# A minibinder against a Promicromonospora DUF86 domain-containing protein

## The starting design and how it sits

The starting design is a 67-residue minibinder that lays its second and third helices against a DUF86 domain-containing protein from Promicromonospora. All structures here are computed, and every binding outcome is a prediction drawn from a modelled interface rather than a measurement.

Target: MTGGVAGSTGGDGAADREKVARYLADLARFGEQARRLVSEGHEAYMAQTFDGERSRGFGEHIVLNIATVAERLPEWFKEQHPDIGWPALKGMRNLIAHVYDGVDDELVWRALEKRVPWMVEELLH

Starting binder: MSKEIKKEMDEFVAPFSKQLQKSLKAMHVFAFADHKEELKGEGLSDQELGEMALKDVQEAYEWFMPD

Predicted complex (target, then binder):
């Protein structure tokens, strides 16, 4: 029989760390998507064209996915990173998921441009 | 949420575009509801929860628009 570690409590340790590692890998992937989208430029993102509509739709999708991961990360991990802005991500998720008229496009752009790459760097390195 | 917190929120968003004002006000309402549910039983008033939610919105704005 493989030996178990006696006395484990609190929903730990290896399983939780594997869960966090998987979510951080997802964040890295979403961060790369954001970087590529932003590289096309603010003017392209805001364009009142079908291509602009697609870019803004994808941008919202990226932020929604990041916010979903943030909701699923365990509280102990988020407590180690209090400066990330977890409430801000929840706020954006609620706007994207529940507001019929959509969300302010400049707000989503700024999240993708500045905070997503910063957050990924802080959490992964 | 109290009239005082709503007035403070209105003052915070006053210089922004109407679309941004709408987004931030909606965020405030969602943050208030989340805090109320998450901290249910802690004895916090609607005023206190509204202030927490307002701070969250202000911090979210700075998070999204750091400059």
């Amino acid at each position: 029989m493989t030996g178990g570690v006696a006395g484990s409590t609190g929903g730990d340790g290896a399983a939780d760390r594997e869960k966090v590692a998987r979510y951080l890998a997802d964040l890295a992937r979403f961060g790369e998507q954001a970087r590529r989208l932003v590289s096309e430029g603010h003017e392209a993102y805001m364009a009142q064209t079908f291509d602009g509509e697609r870019s803004r739709g994808f941008g919202e999708h990226i932020v929604l996915n990041i916010a979903t991961v943030a909701e699923r990360l365990p509280e102990w991990f988020k407590e180690q990173h209090p400066d990330i802005g977890w409430p801000a991500l929840k706020g954006m998720r609620n706007l994207i998921a529940h507001v019929y008229d959509g969300v302010d496009d400049e707000l989503v752009w700024r999240a993708l441009e500045k905070r997503v790459p910063w957050m990924v760097e802080e959490l992964l390195h | 949420m109290s009239k005082e917190i709503k007035k403070e929120m209105d003052e915070f968003v006053a210089p922004f575009s109407k679309q941004l004002q709408k987004s931030l006000k909606a965020m405030h309402v969602f943050a208030f509801a989340d805090h109320k549910e998450e901290l249910k039983g802690e004895g916090l008033s609607d005023q206190e929860l509204g202030e927490m939610a307002l701070k969250d919105v202000q911090e979210a704005y700075e998070w999204f628009m750091p400059d």

Binder helix 2 runs from the target's loop at D101 to D104, across G91 and L95, to K90. Helix 3 sets W63, F64 and M65 against a largely nonpolar target patch around A88, M92 and L107, bordered by R110 and R115. Each mutant is made from and compared with the template, the best design so far, which at first is the starting design.

## Helix 2, from the target loop to K90

The first mutant, S23→K, replaces a binder serine that hydrogen-bonds to the backbone of target D104. The swap is predicted to render the binder less sticky toward the target, and is dropped. The mutant cannot be placed reliably, so its contacts are unknown. Lysine may be too long for a spot where serine reaches the target's main chain.

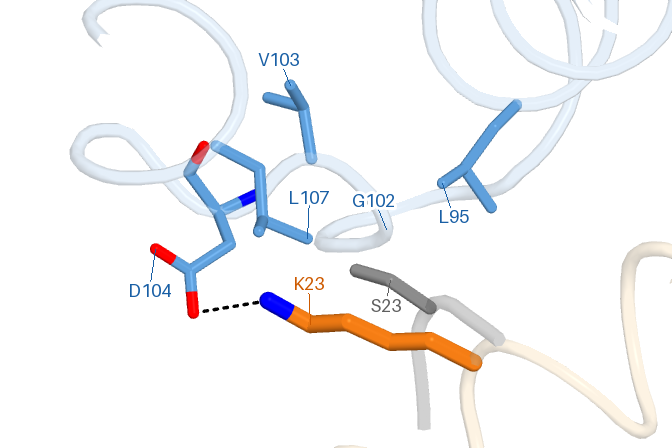
S23→K with target L95, G102, V103, D104 and L107, showing the old side chain in gray, the new one in orange and the target's residues in blue. In every panel, a dashed line is a polar contact in that particular model; some don't hold up in repeat predictions, and the text doesn't count them.

D34→E lengthens a binder acid that forms a salt bridge with target K90 and a hydrogen bond with N94. Bearing this swap, the binder is expected to bind with about the same strength, so the template stands. Glutamate keeps the bridge and lies against K90, perhaps offsetting the lost bond to N94.

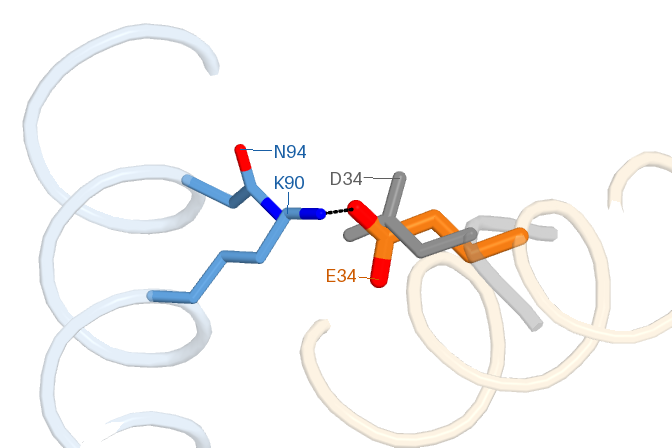
D34→E beside target K90 and N94.

Q19→N shortens a binder amide that hydrogen-bonds to the backbone of target V103 and rests on D104. Predicted binding stays about where it was, and glutamine remains. Asparagine only grazes D104 and misses V103, which suggests that this hydrogen bond is worth little.

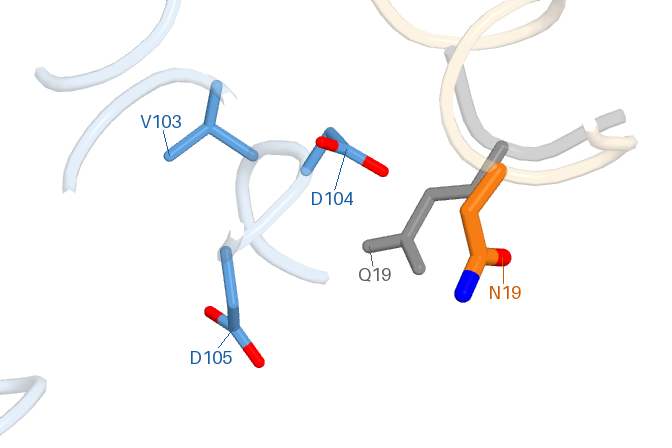
Q19→N near target V103, D104 and D105.

L20→M changes a binder leucine lying against target D104 and L107. The predicted outcome is essentially no change in affinity, and the swap is not kept. Methionine retains D104 but gives up L107; another nonpolar chain of similar size apparently serves well enough.

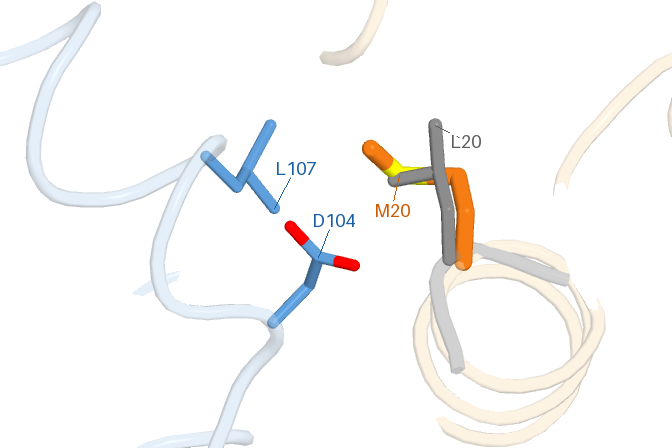
L20→M with target D104 and L107.

D34→Y puts an aromatic ring in place of the binder acid that pairs with target K90 and N94. This makes the binder less sticky in the prediction, so aspartate stays. No dependable arrangement of the complex emerges, but lost charge and added bulk beside K90 are both plausible causes.

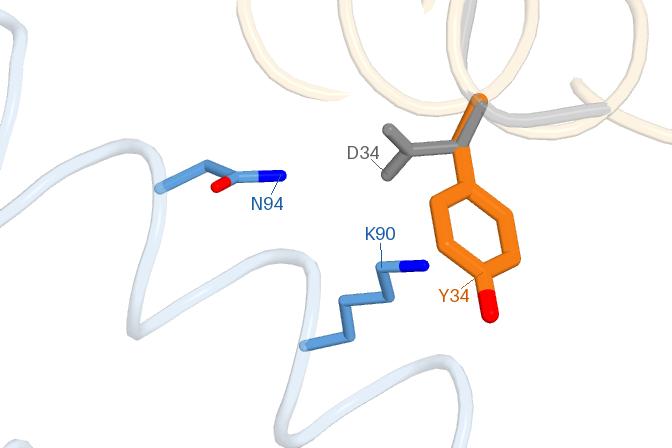
D34→Y laid onto the template's pose, with target K90 and N94.

## Helix 3 and the nonpolar patch

F64→E replaces a binder ring nestled against target A88, M92, L107 and A111. With glutamate there, the binder is predicted to bind less strongly, and the template is unchanged. The mutant's position on the target is uncertain. A carboxylate would probably pay to shed water among these nonpolar side chains.

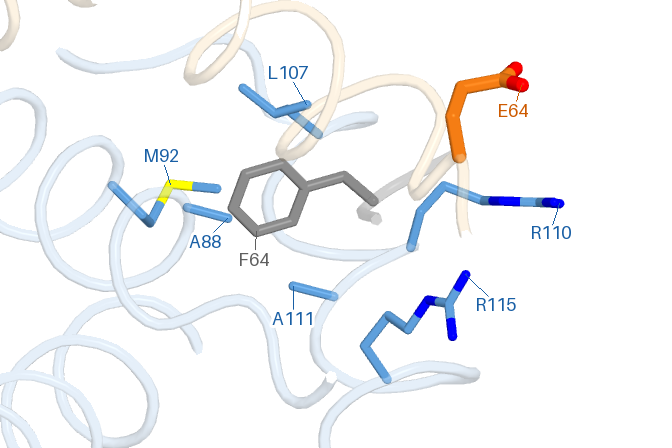
F64→E laid onto the template's pose, among target A88, M92, L107, R110, A111 and R115.

W63→F trims a binder tryptophan that hydrogen-bonds to the backbone of target I84, leans on A88, L89 and R115, and bonds to R115 through its own backbone. Predicted binding goes up sharply, and this mutant becomes the template. Phenylalanine loses the I84 bond and the L89 contact, keeps A88 and R115, and settles against I84, G85 and W118.

Elsewhere, binder F64 now reaches target L89 and R115, binder L20 gains a backbone hydrogen bond to target D104, and binder Q19 loses its bond to target V103. The smaller ring seems to let both helices seat more snugly, which may matter more than the indole's hydrogen bond.

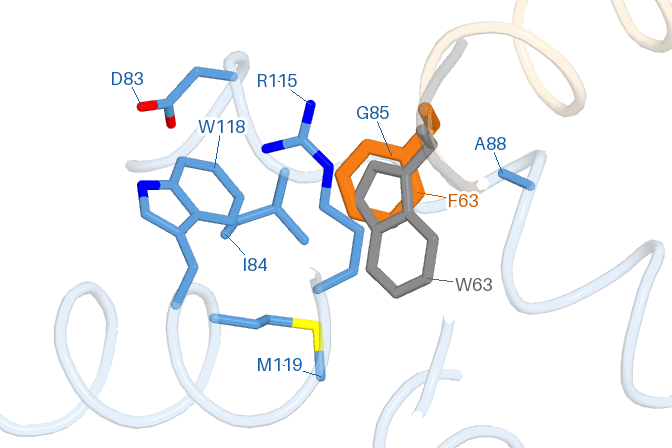
W63→F among target I84, G85, A88, R115, W118 and M119.

## Helix 2 along the target's K90 to H98 stretch

On the template now carrying F63, M27→V shortens a binder side chain that lies over target G91 and L95. The prediction is a large loss of affinity, and methionine is retained. The mutant has no trustworthy placement to inspect. Because glycine has no side chain, its partner must reach toward the helix backbone, and short, branched valine probably cannot.

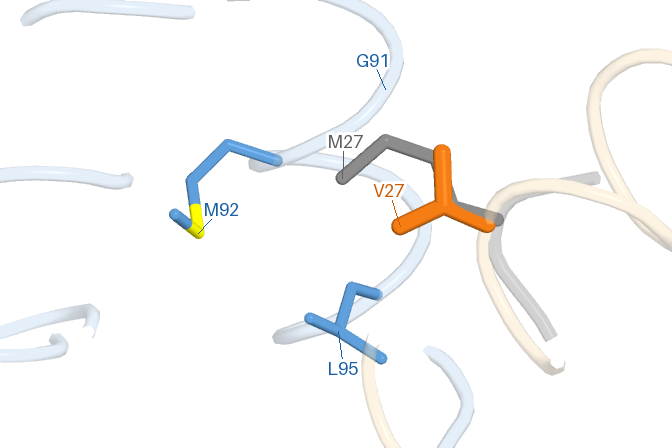
M27→V facing target G91, M92 and L95.

F30→L removes a binder ring that contacts target N94, H98 and V99. The modelled binder comes out about as sticky as before, and the swap is set aside. Leucine keeps N94 and H98 and trades V99 for L95, while binder D34 loses its salt bridge to target K90. Nonpolar bulk seems to suffice here without aromaticity.

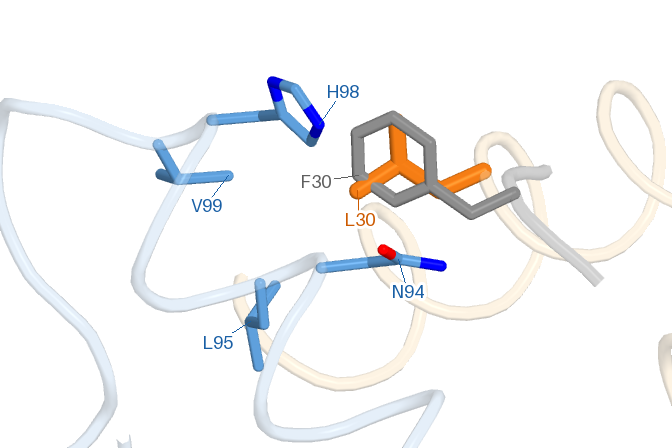
F30→L against target N94, L95, H98 and V99.

E38→K reverses the charge of a binder residue salt-bridged to target K90. Carrying lysine, the binder is computed to bind about as strongly, and the template stays. Like charges now sit close together without evident cost, possibly because both chains are flexible and screened by water.

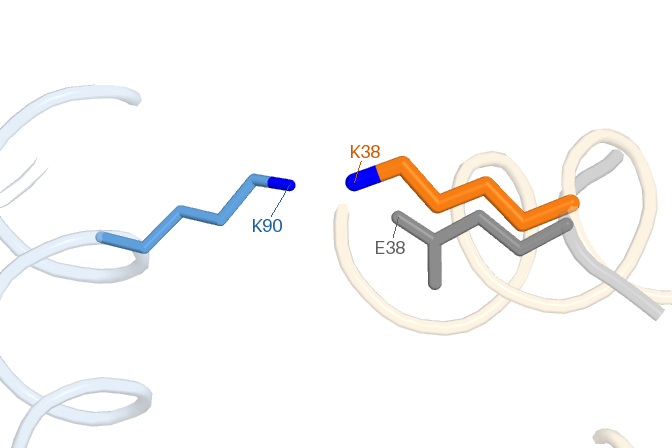
E38→K next to target K90.

## The nonpolar patch, the target loop and the binder's tail

F64→I alters the binder ring that now meets target A88, L89, M92, L107, A111 and R115. Computed binding goes down, so phenylalanine stays. Isoleucine holds most of the patch and adds R110, but loses L89 and R115. Being nonpolar is apparently not enough; the ring's breadth probably helps span the site.

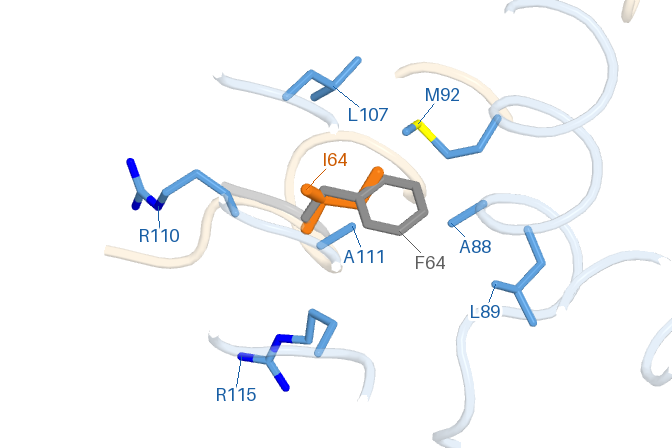
F64→I among target A88, L89, M92, L107, R110, A111 and R115.

Q19→H changes a binder glutamine that, in this template, simply rests on target D104. No appreciable change in affinity is predicted, and the swap is not carried forward. Histidine only brushes G102 and D104, consistent with an edge position that contributes little.

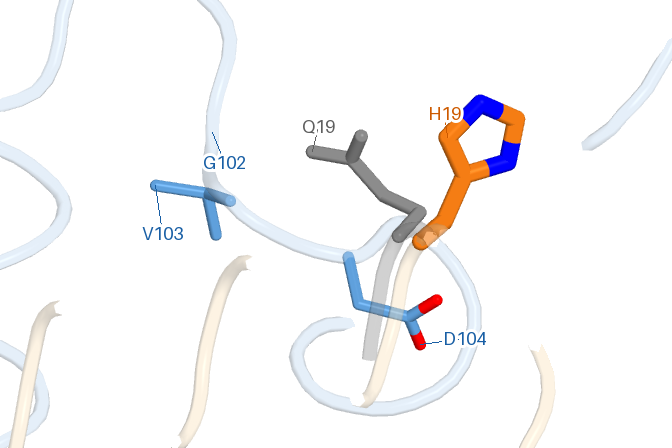
Q19→H by target G102, V103 and D104.

P66→G replaces a proline in the binder's tail whose backbone hydrogen-bonds to target R110. The swap is predicted to make the binder stickier, and it joins F63 in the template. Glycine's backbone bonds to both R110 and K114, and binder M65 gains a backbone bond to R110. Without proline's constraining ring, the tail can probably turn its carbonyls toward these basic side chains.

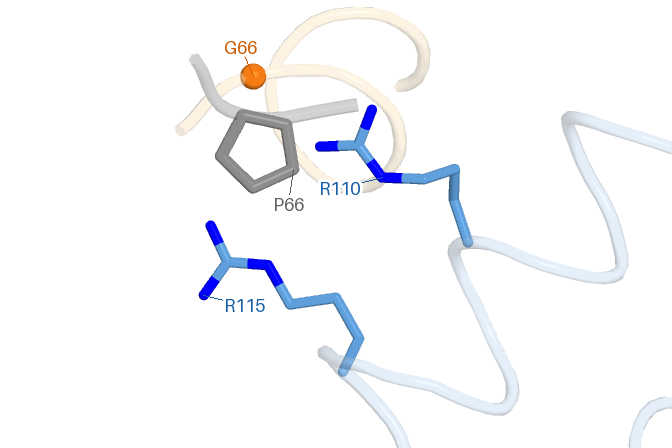
P66→G with target R110 and R115.

## The contact face of helix 2

D34→E is made on the template carrying W63→F + P66→G, where the binder's aspartate still engages target K90 and N94. With this swap, the binder is expected to hold the target about as strongly, and aspartate is kept. This time glutamate lies along K90 and bonds to N94 without a salt bridge, suggesting that either polar partner will do.

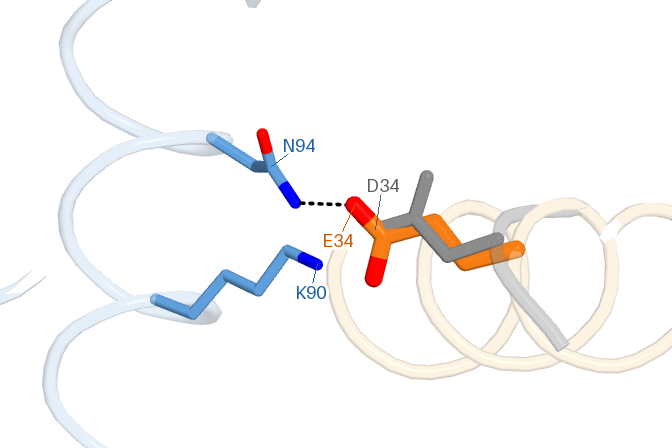
D34→E alongside target K90 and N94.

M27→Y puts a ring where the binder's methionine covers target G91 and L95. Predicted binding falls steeply, and the mutant is discarded. Tyrosine still touches both residues and adds a hydrogen bond to the backbone of target P87, while binder D34 loses its bond to target N94. These contacts hardly explain so large a drop. Taken with valine, the result suggests a close fit that needs methionine's slim, flexible reach.

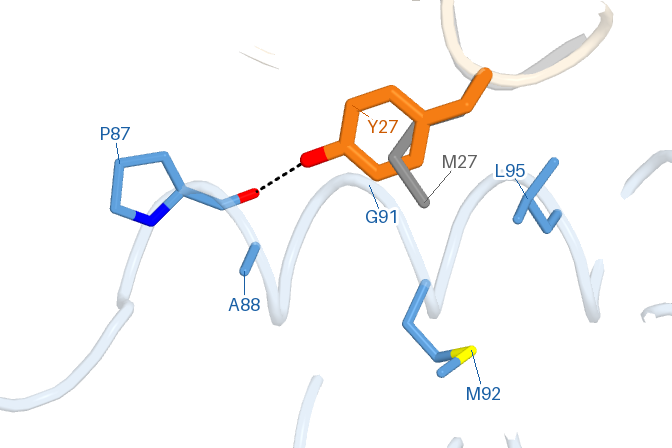
M27→Y among target P87, A88, G91, M92 and L95.

L20→Q introduces an amide where the binder's leucine meets target D104 and L107 and bonds to D104 through its backbone. The predicted outcome is a loss of affinity, so leucine remains. Glutamine still rests on D104 but loses the backbone bond and L107. Methionine also lost L107, without penalty on the earlier template, so polarity or the missing bond is the likelier cause.

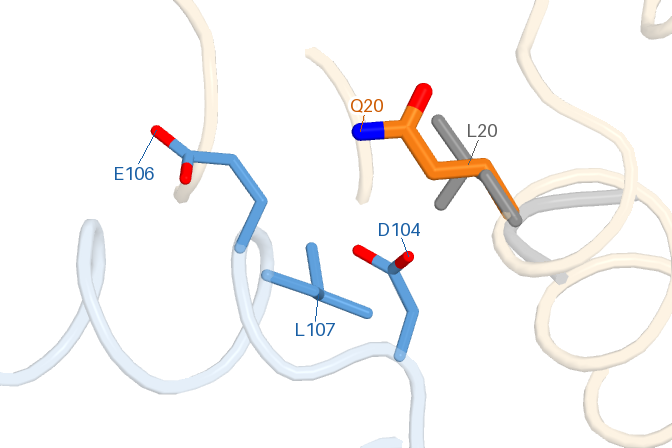
L20→Q beside target D104 and L107.

## The whole interface

The best design overall is W63→F + P66→G. Its interface is modelled with confidence, and it is predicted to bind far better than the starting design. In this complex, binder F63 also touches target M119, and binder D67 forms a salt bridge with target R110.

Final binder: MSKEIKKEMDEFVAPFSKQLQKSLKAMHVFAFADHKEELKGEGLSDQELGEMALKDVQEAYEFFMGD

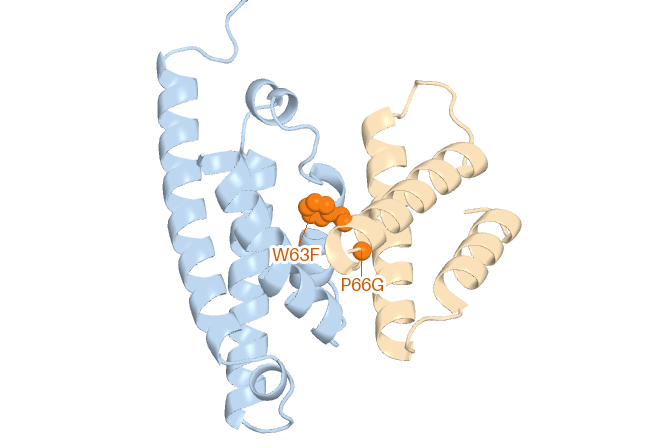
The whole final complex, with the target in pale blue, the binder in pale orange and the side chains that differ from the start as orange spheres.

The predictions favor a binder anchored by closely fitted nonpolar side chains: phenylalanine rather than tryptophan at 63, phenylalanine at 64, and methionine at 27 over target G91. They also favor leucine at binder position 20 (methionine is comparable on the starting design), a small serine at 23, and glycine at 66, where the backbone can meet target R110 and K114.

The binder's other tested positions look more forgiving. Position 34 accepts either acid, 30 accepts leucine, 19 accepts asparagine or histidine, and 38 tolerates charge reversal, though none of these brings a predicted gain. The swaps the predictions disfavor are, above all, valine or tyrosine at 27, followed by glutamate or isoleucine at 64, lysine at 23, glutamine at 20 and tyrosine at 34.